Variations on a small helical binder for TrkA

The surface covered by the binder on TrkA, the Trk system potassium uptake protein, was mostly helical, with a few loops alongside. It mixed nonpolar side chains with amides and charges of both signs. The binder, a 71-residue miniprotein, lay across it on two helices.

The target sequence: MNVVIMGCGRVGARIASELDSEGHAVSVIDMEVNAFQLLPREFQGKRVSGNGVDRRIQLEAGIEAADVFMALANGDNRNAMAAQVAMHQHKVERVVARIFDPERAEVYRELGIEAVNPTTVVAQLALEAAFGTE

The starting binder: NKKEIEFQLQQKKVINVIKDLEDKEGQELTDSHVEKLIAKFDDAEKVVDKMTAKDYDKLLEEIIKILLADN

Predicted complex (target, then binder):
Amino acid sequence: MNVVIMGCGRVGARIASELDSEGHAVSVIDMEVNAFQLLPREFQGKRVSGNGVDRRIQLEAGIEAADVFMALANGDNRNAMAAQVAMHQHKVERVVARIFDPERAEVYRELGIEAVNPTTVVAQLALEAAFGTE
Amino acid sequence: NKKEIEFQLQQKKVINVIKDLEDKEGQELTDSHVEKLIAKFDDAEKVVDKMTAKDYDKLLEEIIKILLADN
């Protein structure tokens, strides 16, 4: 698959590395060139320096051939806006966005973005660790 | 809720305005333009429950001024 990822933080770099090692074509966008240091030396995908909300930076990353776009930057508005550009201007079929606000995540899911809410996931895992037995 | 849906729809409107400026005016956005636009939505998010249609009209006018001022 062709995958475009906005945000080369710890989560984005890990996902990019795993997908690249599985033979997917991966492009990673980050405004900070130093963020790409989190990618392993073996990473064969594309590094794009720029603002991932900008539709032309998404084009440079190969968004028109992308099967998946993932917005994993810091900030719900940045992720949401980049995801909306990918979905509505570039017609990417599968768009994922990390959204920390649970209410906004639900709204985006209703409108077709695969919103991932780390707050809810971490809370569930913490409660299971503290009070669960499975 | 309706306020969160309206906030998202206004983000979509702004993205379409940007596309029109780029296509019709030949405007090229900088990282500064995009970051100022995100900051405007971050500010609006803080008061999303109080935002009216008039407030969003003013927000759009301010964003357009930002996008045009640096060319």

Nothing was measured in a lab: every structure was predicted, and every outcome was a computed judgment of the interface.

At the start, the binder's first helix ran from the target's R104 and V107, past M81 and Q84, to R55. Its second helix covered the target's M31, N51, N77 and R78. Each trial changed the working design, meaning the best binder so far, and was compared with it.

Trial 1 changed F to M at position 7, Q to M at position 8 and L to F at position 37, and scored far below the start. Binder F7 had rested on the target's N77 and R104, Q8 on its Y108 and L111, and L37 on its M81. The variant could not be placed reliably, so there were no new contacts to explain the loss.

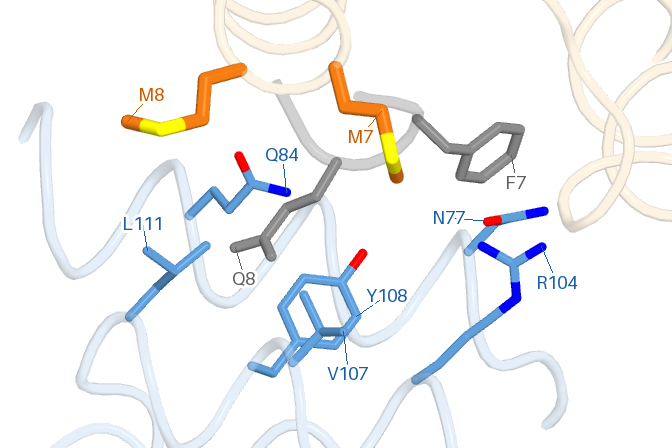
The changes F to M at position 7 and Q to M at position 8 near target N77, R104 and Y108, with old side chains gray, new ones orange and target residues blue. Throughout, dashed lines are the polar contacts of just the one model drawn; some don't hold up in repeat predictions, and the text doesn't count them.

Trial 2 changed E to K at position 4, E to D at position 22 and D to V at position 31, and ranked far worse. The two glutamates had formed salt bridges with target R104 and R55, respectively, and the aspartate had touched target M31. No dependable pose emerged. Disturbing salt bridges at both ends of the first helix was one plausible cause.

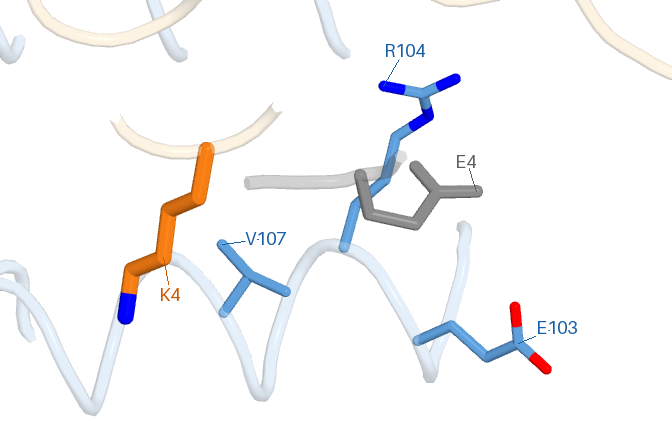
E to K at position 4, overlaid on the earlier pose near target E103, R104 and V107.

Trial 3 changed E to L at position 4, and the variant was predicted to bind far more tightly. The glutamate had paired with target R104, but also sat near the negative charge of target E103. Leucine lay against both and reached target V107. It probably helped by removing the repulsion and adding nonpolar contact, since even charged side chains have hydrocarbon stems to pack against. This became the working design.

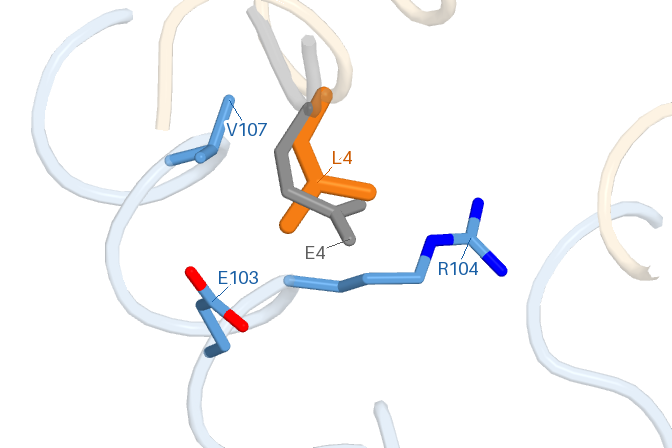
E to L at position 4, with target E103, R104 and V107.

Trial 4 changed L to Y at position 29 and E to W at position 35, and the modelled interface deteriorated sharply. Binder L29 had only grazed the target, whereas E35 had made a hydrogen bond to target N51 and a salt bridge to target R78. Bulky tryptophan may have fitted that polar site poorly, but the pose was too uncertain to tell.

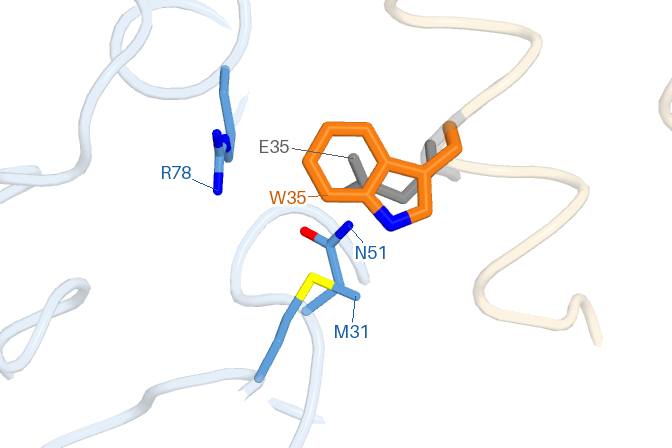
E to W at position 35, with target M31, N51 and R78.

Trial 5 combined L to V at position 4, L to I at position 37 and F to I at position 41, and scored far below the working design. Binder L4 had covered the patch around target V107, while L37 and F41 had met target M81. The variant had no trustworthy placement. All three replacements branch close to the backbone, which tends to suit helices less well and may also have spoiled the packing.

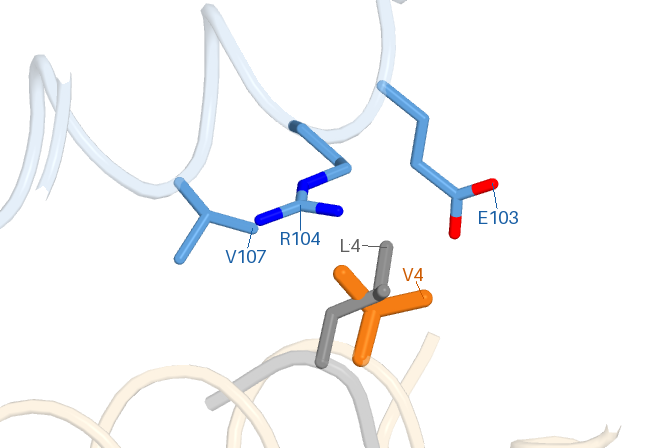
L to V at position 4, beside target E103, R104 and V107.

Trial 6 changed N to H at position 1 and ranked far worse. The binder's first residue exchanged a hydrogen bond with target E103 for one with target E110. That small difference did not explain so large a drop.

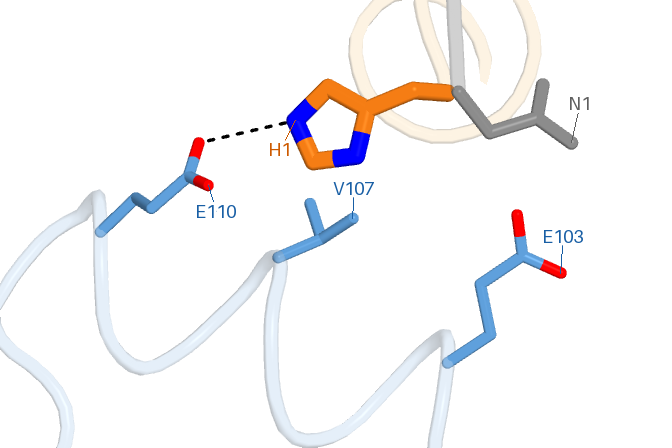
N to H at position 1, with target E103, V107 and E110.

Trial 7 changed Q to A at position 8, E to K at position 22 and D to L at position 31, and was predicted to bind far more weakly. Position 8 left the target's Q84, Y108 and L111 for V107, and position 31 lost a hydrogen bond to the backbone of target N51. Binder E22 had formed salt bridges with target R55 and R56, but the lysine lay against target Q89 instead. Reversing a charge beside two arginines was a likely cause, though it was not tested alone.

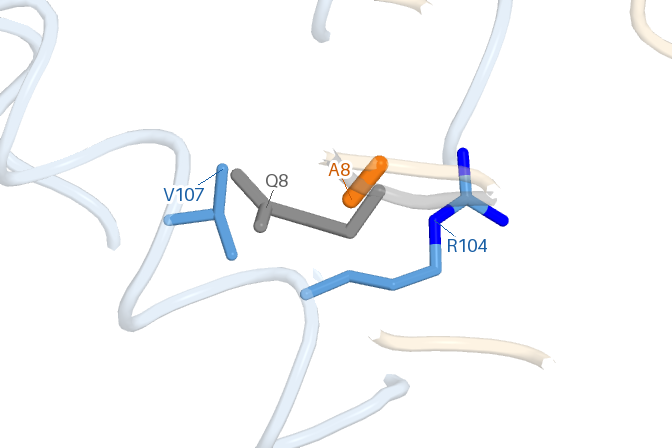
Q to A at position 8, with the old binder overlaid on the new pose near target R104 and V107.

Trial 8 changed I to W at position 5, I to S at position 15 and E to Y at position 28, and the modelled interface deteriorated greatly. Position 5 lost its hold on target V107, and position 28 moved from target R56 to R55. Binder I15 had nestled among the target's M81, Q84, V85 and Q89, whereas serine met its H88 and L111 in a shifted pose. Losing the packing of both isoleucines may have let the helix slide.

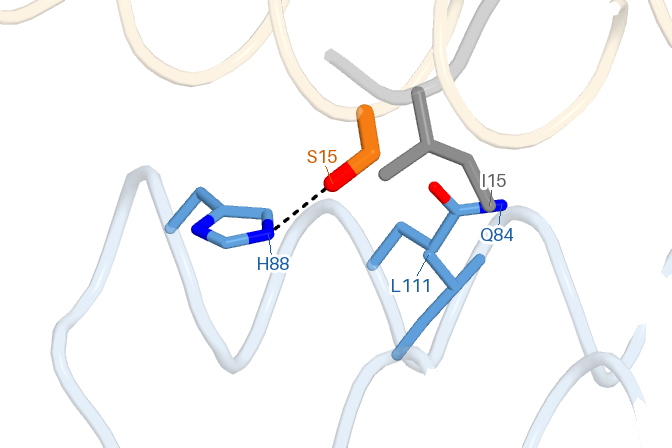
I to S at position 15, with the old binder overlaid on the new pose near target Q84, H88 and L111.

Trial 9 changed Q to A at position 8 and V to L at position 34, and scored far above the working design. Alanine gave up target L111 but stayed against target Y108, with a backbone hydrogen bond to target Q84. Position 34 kept target N51 and traded V53 for D54. Both new residues favor helices, which may have helped, but neither could be credited alone. The same alanine had appeared in trial 7, so a poor combination need not condemn each of its parts. Both changes were carried forward.

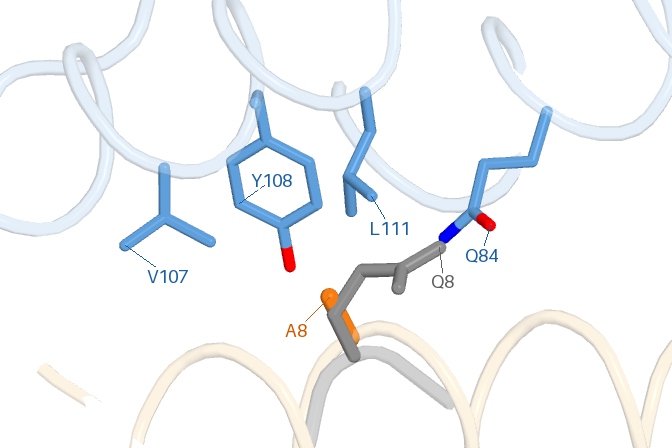
Q to A at position 8, with target Q84, Y108 and L111.

Trial 10 changed Q to K at position 27, L to I at position 29 and L to V at position 37, and ranked better. Position 27 lost a faint contact with target R56, position 29 still just brushed target D54, and valine drew back from target M81. Elsewhere, binder N16 gained a hydrogen bond to target Q89. The contacts at the changed positions offered no clear reason for the gain. All three changes entered the working design.

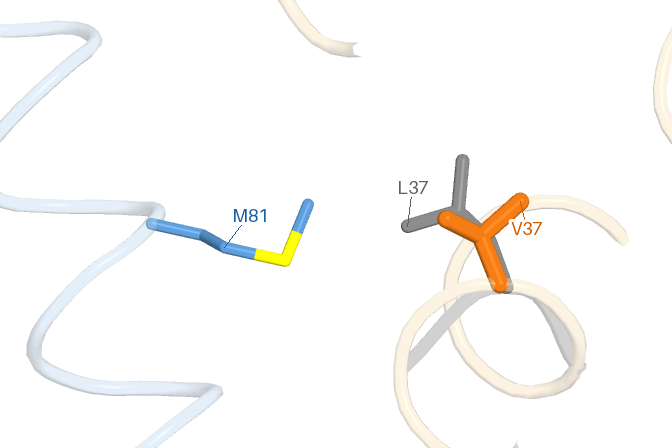
L to V at position 37, beside target M81.

Trial 11 changed I to L at position 15 and K to I at position 19, and scored about level with the working design. Leucine kept target V85 and picked up M81 in place of Q84 and Q89. Isoleucine touched target R55 and Q89, as lysine had. Similar packing seemed to serve about equally well, and the changes were not kept.

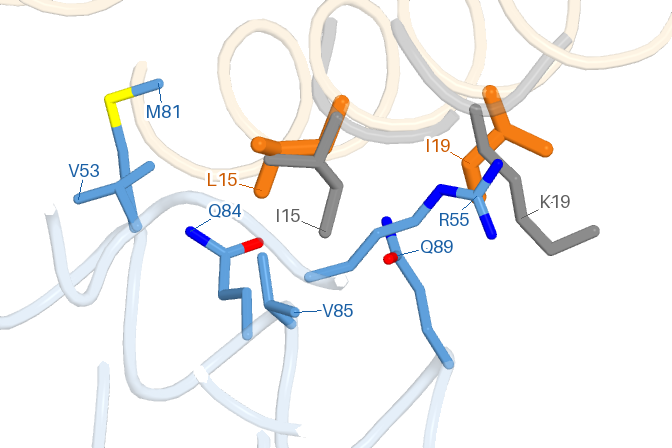
I to L at position 15 and K to I at position 19, with target R55, M81, V85 and Q89.

Trial 12 changed I to K at position 15 and E to A at position 22, and predicted binding was far weaker. The binder moved, and position 15 left the target's Q84 and V85 for H88. Alanine lost the salt bridges to target R55 and R56. Either placing a charge at a nonpolar contact or removing the arginines' partner could have done the damage.

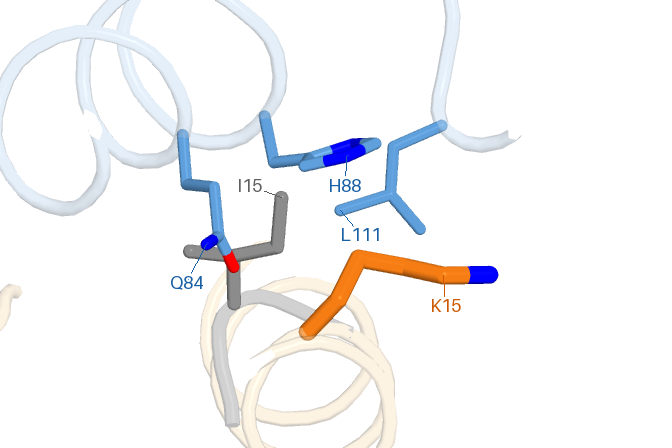
I to K at position 15, with the old binder overlaid on the new pose near target Q84, H88 and L111.

Trial 13 changed E to N at position 35, and the ranking hardly moved. Asparagine lost the contact with target M31 and the salt bridge, but formed hydrogen bonds to both N51 and R78 on the target. A neutral polar group apparently sufficed here. The working design retained its glutamate.

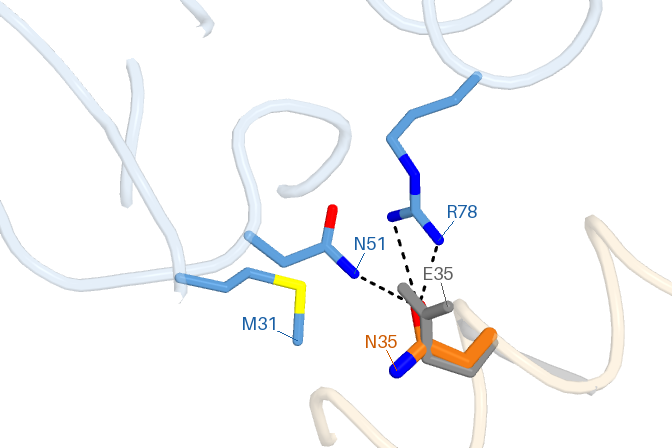
E to N at position 35, with target M31, N51 and R78.

Trial 14 changed E to A at position 45 and scored about the same as the working design. The glutamate had bonded with target N77 and R104, both of which alanine scarcely reached. It had also sat near the target's acidic D76 and D101, so the lost attraction and the relieved repulsion may have cancelled. The change was set aside.

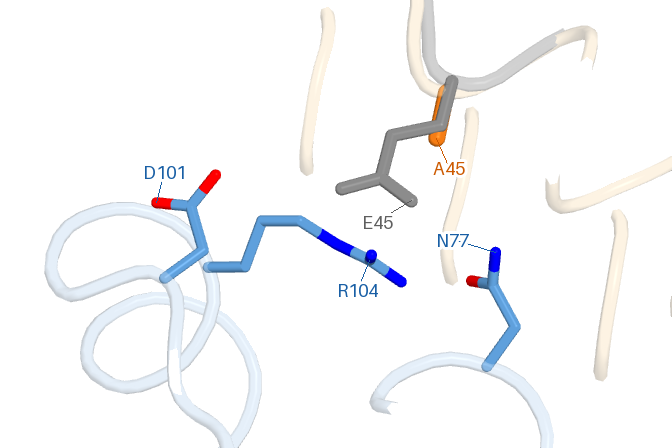
E to A at position 45, with target N77, D101 and R104.

Trial 15 changed Q to R at position 11, N to F at position 16 and K to A at position 19, and ranked worse. Arginine preserved the hydrogen bonds to target N77, Q84 and Y108. Phenylalanine replaced a hydrogen bond to target Q89 with packing against it and H88, while alanine kept only target R55. Binder I5, F7 and A8 each lost a contact, which may have outweighed gains elsewhere.

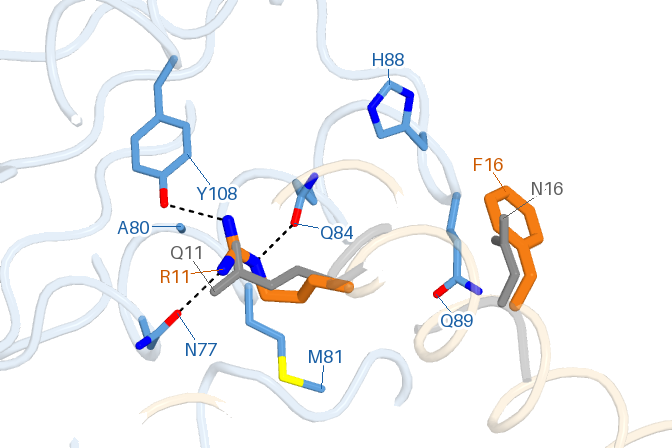
Q to R at position 11 and N to F at position 16, with target N77, Q84, H88, Q89 and Y108.

Trial 16 changed L to K at position 34 and F to P at position 41, and the modelled interface deteriorated severely. The leucine had lain on target N51 and D54, and the phenylalanine on target N77 and M81. No reliable pose remained. Proline was the natural suspect, since it removes the aromatic ring and cannot donate the backbone hydrogen bond a helix needs, but lysine may have contributed.

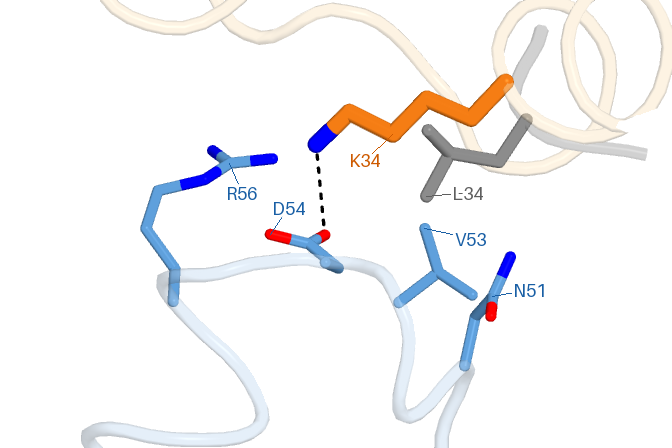
L to K at position 34, with target N51, V53, D54 and R56.

The best design overall came from trial 10, carrying L4, A8, K27, I29, L34 and V37. It ranked far better than the start, and its interface was predicted with confidence.

Its sequence: NKKLIEFALQQKKVINVIKDLEDKEGKEITDSHLEKVIAKFDDAEKVVDKMTAKDYDKLLEEIIKILLADN

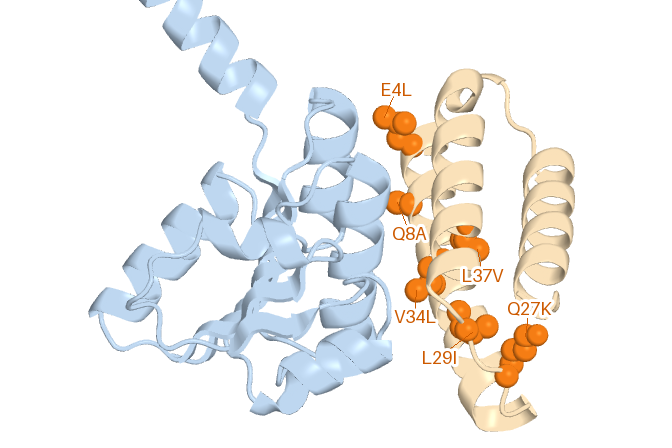
The whole final complex, with the target pale blue, the binder pale orange and side chains that differ from the start as orange spheres.

What did this target want from a binder? On the first helix, the predictions favored leucine at position 4, against target E103, R104 and V107, the only gain traced to a single change. They also favored isoleucine or leucine at position 15 beside target V85, and glutamate at position 22 facing target R55 and R56, though that evidence came from combined changes. Between these contacts and position 4, binder Q11 supplied hydrogen bonds to target N77, Q84 and Y108. Alanine at position 8 was favored together with leucine at position 34.

On the second helix, the best models kept phenylalanine at position 41 against target M81 and a hydrogen-bonding side chain at position 35, while the salt bridges from positions 35 and 45 were each dispensable. The predictions argued against histidine at position 1, and against combinations that put serine or lysine at position 15, replaced the glutamate at 22, placed tryptophan at 35 or removed the ring at 41.